Researcher: The target is the potassium transporter TrkA from Actinomycetota, or possibly one domain of it: MHIDRTTVPGSGTLHHIVTRGGIRLAVLVGRDGDRQVFVYDDAKDEPATEVLLAPDEADGLAEILHSRPIADRVRTLERRVDALIGERGS

The starting binder is a nanobody, numbered sequentially rather than by an antibody scheme: EVQLVESGGGLVQPGGSLRLSCAASGFTSDYSIDYWVRQAPGKGLEWVATIISNSGRTYYVDSVKGRFTISRDNAKKSLYLQMNSLRAEDTAVYYCARIPLIMPSSSDGGPGFEYRGQGTLVTVSS

The predicted pose of the binder on its target:
Amino acid sequence: MHIDRTTVPGSGTLHHIVTRGGIRLAVLVGRDGDRQVFVYDDAKDEPATEVLLAPDEADGLAEILHSRPIADRVRTLERRVDALIGERGS
Amino acid sequence: EVQLVESGGGLVQPGGSLRLSCAASGFTSDYSIDYWVRQAPGKGLEWVATIISNSGRTYYVDSVKGRFTISRDNAKKSLYLQMNSLRAEDTAVYYCARIPLIMPSSSDGGPGFEYRGQGTLVTVSS
Repeated sequence: MHIDRTTVPGSGTLHHIVTRGGIRLAVLVGRDGDRQVFVYDDAKDEPATEVLLAPDEADGLAEILHSRPIADRVRTLERRVDALIGERGS
Repeated sequence: EVQLVESGGGLVQPGGSLRLSCAASGFTSDYSIDYWVRQAPGKGLEWVATIISNSGRTYYVDSVKGRFTISRDNAKKSLYLQMNSLRAEDTAVYYCARIPLIMPSSSDGGPGFEYRGQGTLVTVSS
């Protein structure tokens, strides 16, 4: 997967994404936490559709898409902290 | 050749109004993220307002909310900034800018490439 990032002053960060399967999309991560997703047509260079996600909607979608849920990542961080503390105690 | 050309600047009294225009030419697509930035004398660039072509969704810096309106006319290839209730601190050179939302690189430079005009001066003085 290839991602290019562009700062949009005051508005957020535009992510331009090409998947390994050649699917093309762009995501504007807004300064207010909104996400705007632009989905491109196969045959065209222009966005075919736009999806607006409020911050909570984006978080919910991210959890669905995430291969390692937040709880798993928190447990991993806890193990790393425990290892650092154990180093001092060993 | 792609160009953005600003116009409509001038001298105005506090409380007055101006409408800035930005003429876009040479772009192969109307799909873009357009915005205005401004630069007060001796200062850096400050973002003012943004419009997204597909949704028409707009964003404003807090200091101009309720006073400024960004808009766009695809038929005229023009971006506008309506400025009402102008204040001395609005004095600046105003620039329009565009980031195209087209996928392949072309004469427009492709997604994420920024184009910016040469600016138009707005002076708010009593």

Where does it sit?

Modeller: Across the target's strands and adjoining loops. CDR1 meets target V8, P9, L14, E46 and P47, and framework W47 covers target P9 and G10. CDR2 faces target Q36, F38, E50 and L52, while CDR3 reaches target T6, H16, Y40 and D45. All structures and binding outcomes here are computed predictions, not measurements.

Researcher: The first trial is I52M/N54R/R57N, at CDR2 residues touching target F38, E50 and L52, respectively. Is it likely to harm binding?

Modeller: No, it is predicted to be neutral, so the starting design remains the current lead. The pose shifts: binder M52 meets target L28, R54 lies against target E50, and N57 disengages. Hydrogen bonds are lost and gained elsewhere, perhaps offsetting each other.

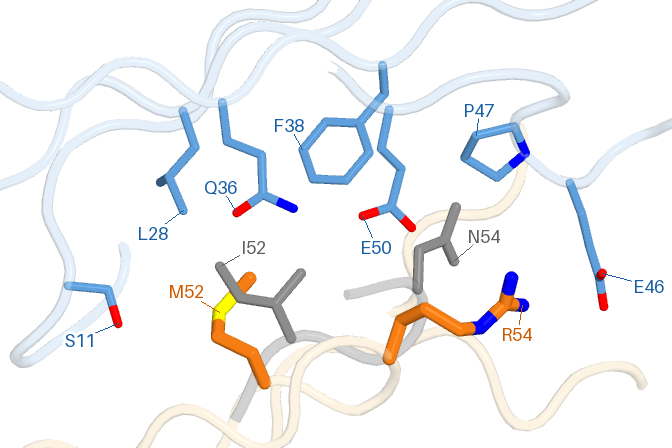
I52M and N54R near target L28, F38 and E50, with old side chains gray, new ones orange and target residues blue. The close-ups each come from a single predicted structure, whose polar contacts are dashed; a bond that most other predictions lack is treated as absent in the text.

Researcher: In CDR3, I102 touches target D45, while P100 and P104 have no lasting contact. Does P100R/I102P/P104G hurt binding?

Modeller: No, predicted binding is essentially unchanged. Binder P102 still meets target D45, while R100 and G104 only graze the target.

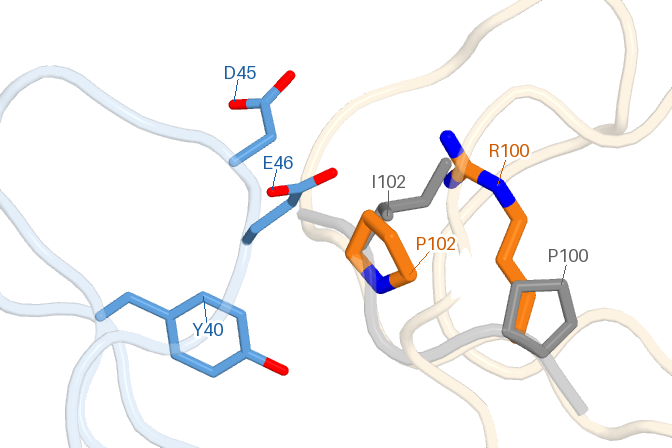
I102P and P100R with target Y40, D45 and E46.

Researcher: Y31F/S55Y/R57Y changes residues that touch target E46 and P47, hydrogen-bond to E50, and touch L52, respectively. Is this a stronger binder than the current lead, or a weaker one?

Modeller: Neither; it is predicted to bind equivalently. Its placement is too uncertain for contacts to explain why.

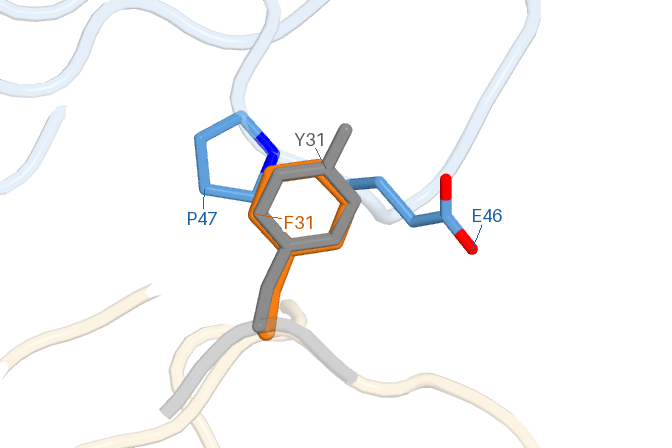
Y31F with target E46 and P47.

Researcher: Binder S29 brushes target E46, and G112 brushes target T6. Binder L101 rests against target L14 and F38, with a backbone hydrogen bond to Y40. Does S29R/L101S/G112S bind more tightly?

Modeller: No, just as tightly in the prediction. The pose is unreliable, however, so this does not show that the leucine is dispensable.

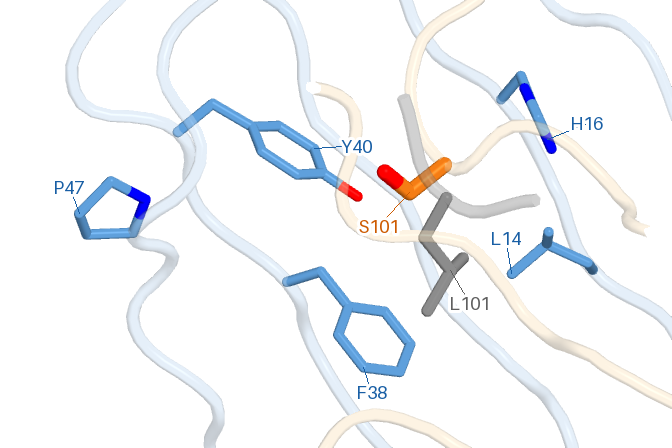
L101S with target L14, F38 and Y40.

Researcher: Y35F/I99V/I102V trims side chains touching target P9, T6 and V8, and D45. Is that likely to be harmful?

Modeller: No, the prediction is neutral, and the starting design still leads. Those contacts survive, binder F35 adds target V8, and binder I33 adds target L28. These conservative substitutions seem to preserve the nonpolar fit.

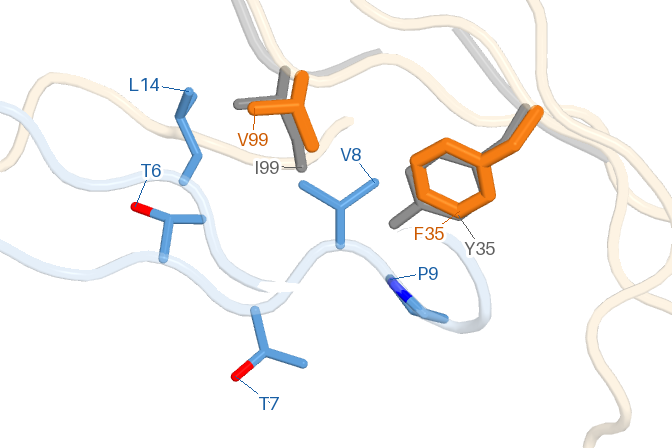
I99V and Y35F with target T6, V8 and P9.

Researcher: Binder I102 touches target D45, M103 touches target H16, and E114 has no regular partner. Does I102T/M103F/E114T hurt binding?

Modeller: No, it is predicted to help, and all three substitutions enter the current lead. Binder F103 nestles among target H16, I17, V18, R24, L25 and Y40, with backbone hydrogen bonds to R24 and D45. Binder T102 keeps target D45, T114 skims target T6, and I52 leaves target F38. The rigid ring plausibly fills this pocket better than flexible methionine, though its effect is not isolated.

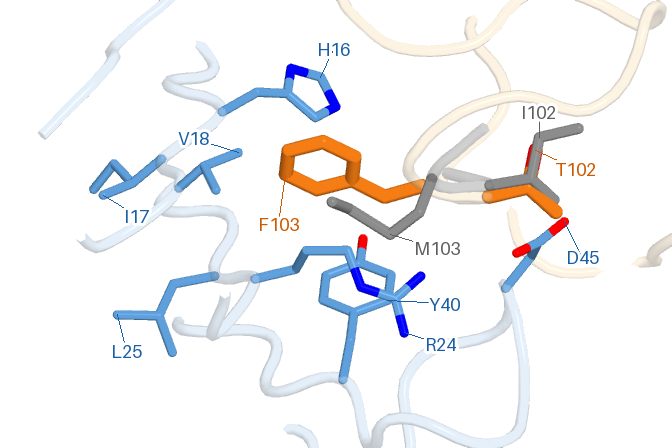
M103F and I102T with target H16, V18, R24, Y40 and D45.

Researcher: Neither N54 in CDR2 nor S106 in CDR3 holds a contact in this lead. Is N54F/S106G a stronger binder or a weaker one?

Modeller: A stronger one, by prediction, and both substitutions carry forward. Binder F54 lies against target F38, P47, T49 and E50, while binder G106 stays free. Binder L101 gains target P47, although I52 and T102 lose their packing with target L28 and D45. The ring probably covers a nonpolar patch that asparagine leaves unused.

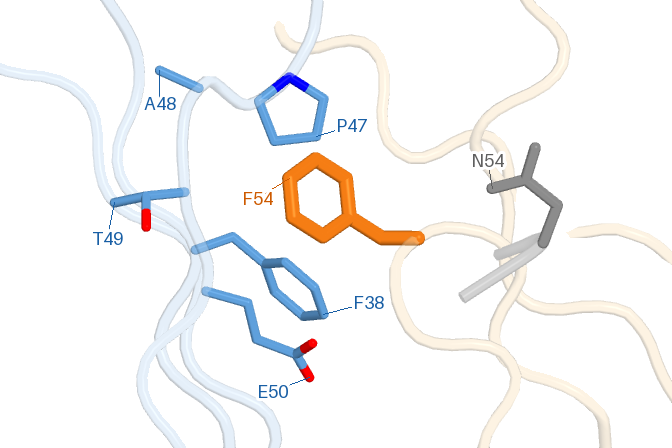
N54F with target F38, P47, T49 and E50, the old binder overlaid on the new pose.

Researcher: F54R/S105Y replaces that ring and a CDR3 serine with a backbone hydrogen bond to target D45. Does it bind more tightly than the current lead?

Modeller: No, less tightly, as modelled. Binder R54 only brushes target E50, and Y105 only brushes target H16. Lost packing and the lost hydrogen bond may both contribute; a positive charge near the glutamate apparently does not compensate.

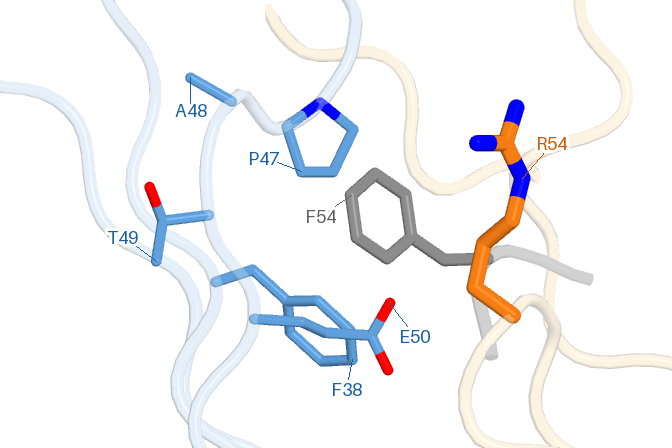
F54R with target F38, P47 and E50.

Researcher: F54S/P104Y replaces the same ring and a CDR3 proline grazing target R24 and D45. Is it likely to be harmful?

Modeller: Yes, it is predicted to harm binding. Binder S54 hydrogen-bonds to target E50, and Y104 just reaches target D4. A small polar side chain seems a poor exchange for covering target F38 and P47.

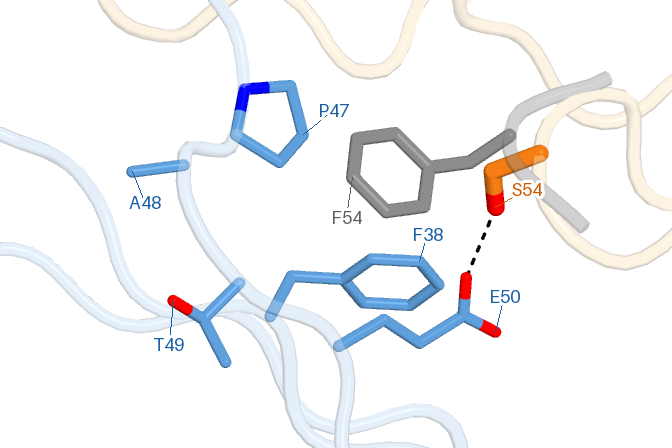
F54S with target F38, P47 and E50.

Researcher: In the current lead, S29 hydrogen-bonds to target E46, F103 fills its pocket, and G112 has a backbone hydrogen bond to target T6. Does S29I/F103R/G112A hurt binding?

Modeller: Yes, predicted binding suffers. Binder R103 keeps the backbone bonds and target H16 and Y40, but loses the remaining pocket packing. Binder I29 disengages, A112 keeps its bond, and D30 comes near the like-charged target E46. Poorer pocket filling and the CDR1 changes could each matter.

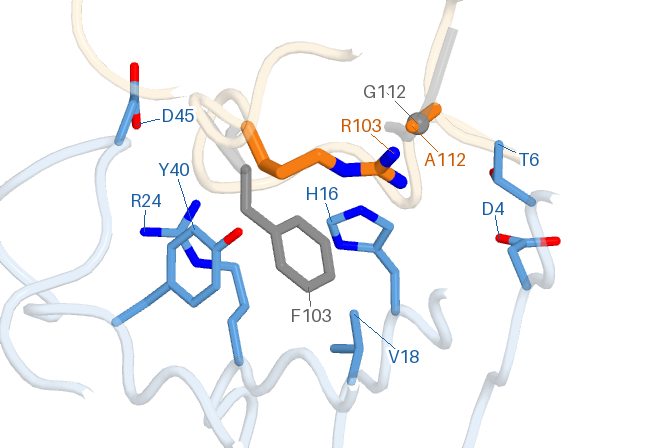
F103R and G112A with target T6, H16, R24 and Y40.

Researcher: Binder Y31 touches target E46 and P47, T102 skims target Y40, D45 and E46, and P111 rests on target H16. Is Y31D/T102N/P111Y stronger or weaker?

Modeller: Neither; computed binding is equivalent, so the lead stands. Binder D31 keeps target P47, N102 grazes target D45, and Y111 keeps target H16. These positions appear fairly tolerant.

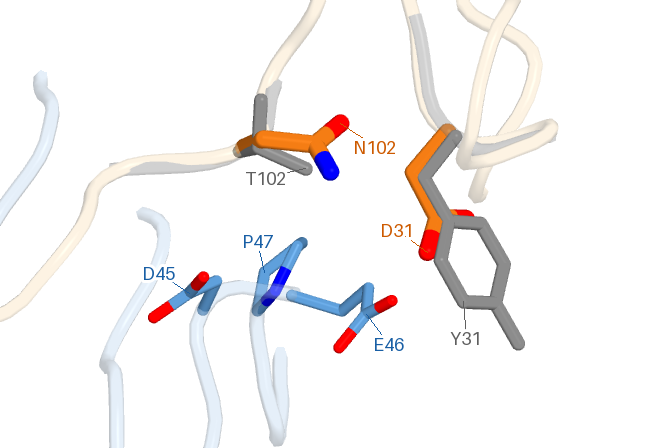
Y31D and T102N with target D45, E46 and P47.

Researcher: F54L/P111I changes the ring over target F38 and the proline against target H16. Does it bind more tightly?

Modeller: No, it is expected to bind less tightly. Binder L54 retains target F38, P47 and E50 but misses T49, while binder I111 touches target L14 and H16. Branched leucine may cover the patch less well than a flat ring, though losing the proline could also matter.

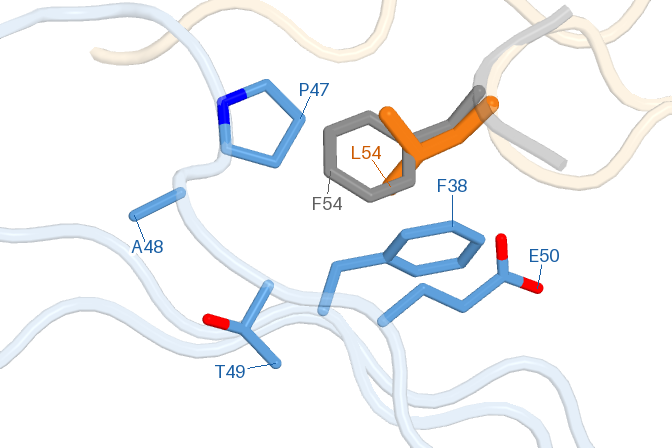
F54L with target F38, P47, T49 and E50.

Researcher: Binder T28 brushes target E46, and F54 covers its patch. Binder R57 now hydrogen-bonds to target Q36, forms a salt bridge with E50 and touches L52. Is T28E/F54Y/R57L likely to be harmful?

Modeller: Yes, harmful in the prediction. Binder Y54 preserves the ring's contacts, but L57 keeps only target L52, and E28 sits near the like-charged target D45. Lost polar bonds and repulsion are plausible causes, so tyrosine itself may be acceptable.

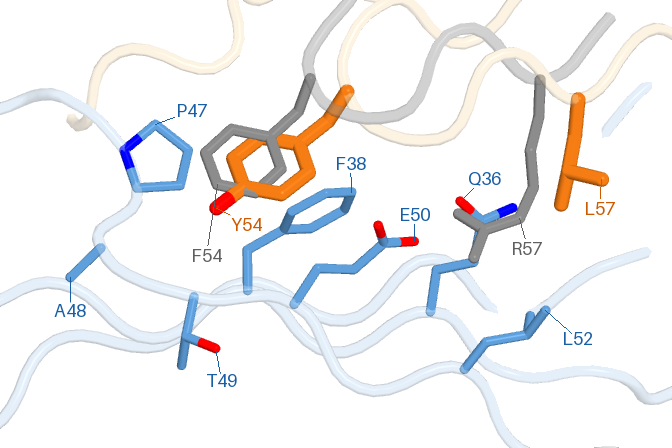
F54Y and R57L with target Q36, F38, E50 and L52.

Researcher: F54N/P104Y restores asparagine by target F38 and replaces the proline skimming target R24 and D45. Does it hurt binding?

Modeller: Yes, it hurts modelled binding. Binder N54 finds no stable partner, L101 loses target P47, and Y104 makes the same glancing contacts as proline. That points toward the missing ring at 54.

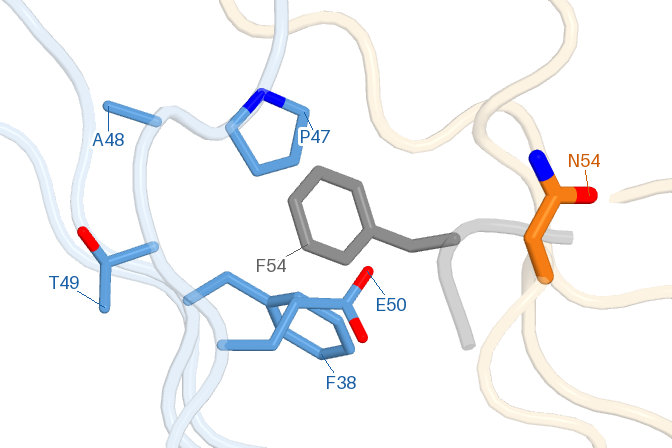
F54N with target F38, P47 and T49.

Researcher: In CDR1, S29 hydrogen-bonds to target E46 and Y35 leans on target P9. Is S29T/Y35L stronger or weaker than the current lead?

Modeller: Weaker, according to the prediction. Both new residues keep those contacts, so the contacts do not explain the result.

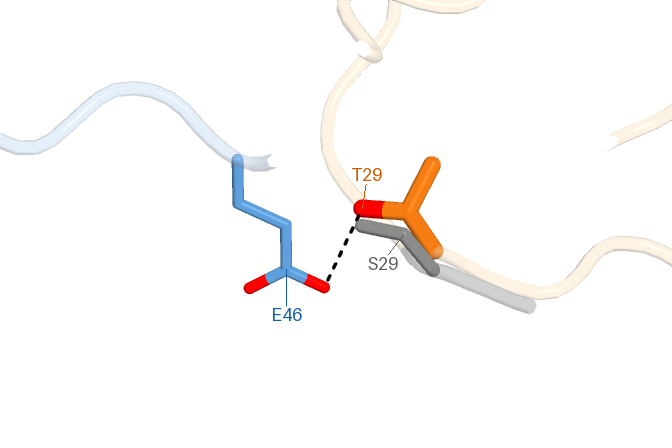
S29T with target E46.

Researcher: In CDR3, P104 lightly touches target R24 and D45, while D108 and G110 have no persistent contacts. Does P104D/D108G/G110P bind more tightly?

Modeller: Yes, it is predicted to bind more tightly and becomes the current lead. Binder D104 makes a backbone hydrogen bond to target D45, and P110 grazes target D4. Binder L101 and T102 gain backbone hydrogen bonds to target H16, while F103 loses its bond to target R24 and its backbone-to-backbone pairing with target D45. Relocating proline and glycine may let the loop settle more favorably, but no single substitution can be credited.

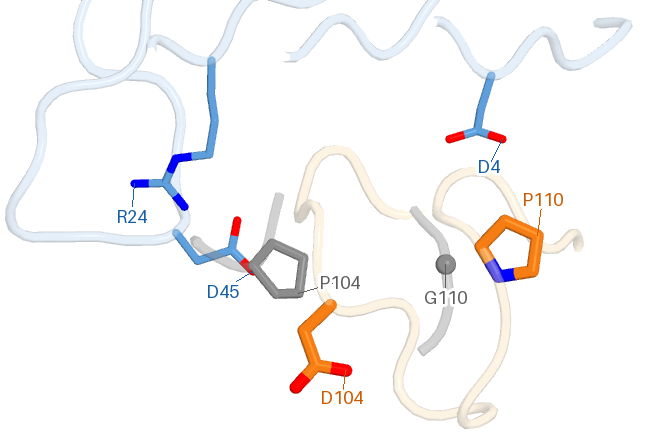
P104D and G110P with target D4, R24 and D45.

Researcher: Which design is best overall?

Modeller: The one carrying N54F/I102T/M103F/P104D/S106G/D108G/G110P/E114T, predicted to bind far better than the start, with a confidently modelled interface: EVQLVESGGGLVQPGGSLRLSCAASGFTSDYSIDYWVRQAPGKGLEWVATIISFSGRTYYVDSVKGRFTISRDNAKKSLYLQMNSLRAEDTAVYYCARIPLTFDSGSGGPPGFTYRGQGTLVTVSS

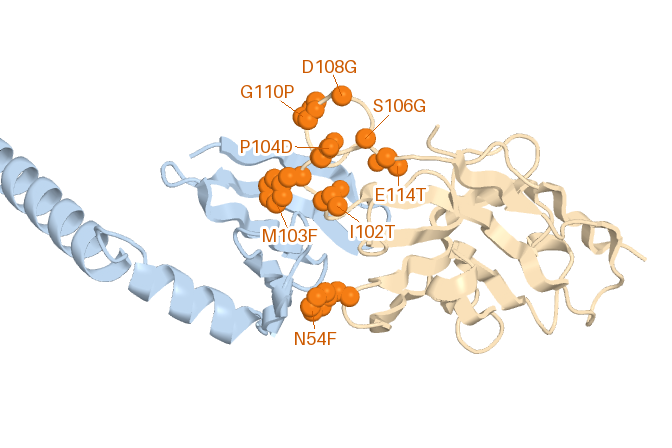
The final complex, with the target pale blue, the binder pale orange and side chains that differ from the start as orange spheres.

Researcher: What does this target want from a binder?

Modeller: The predictions favor phenylalanine at binder 54, over target F38 and P47, and at binder 103, in the pocket around target H16, V18 and Y40, although each arrives alongside other substitutions. Nonpolar binder I33, I99 and L101 cover the surface around target V8 and L14, and aromatic Y35 and W47 flank target P9.

Around this core, they favor polar side chains: binder S29, T50 and Y59 hydrogen-bond to target E46, S11 and Q36. They also favor a CDR3 shaped for backbone hydrogen bonds with target T6, H16, Y40 and D45, while the side chain at binder 102 can vary.

The weaker predicted variants suggest avoiding nonaromatic residues at binder 54, arginine at 103, and added negative charge at 28 together with loss of the arginine at 57. Even substitutions that preserve contacts, such as S29T/Y35L, can lower predicted binding.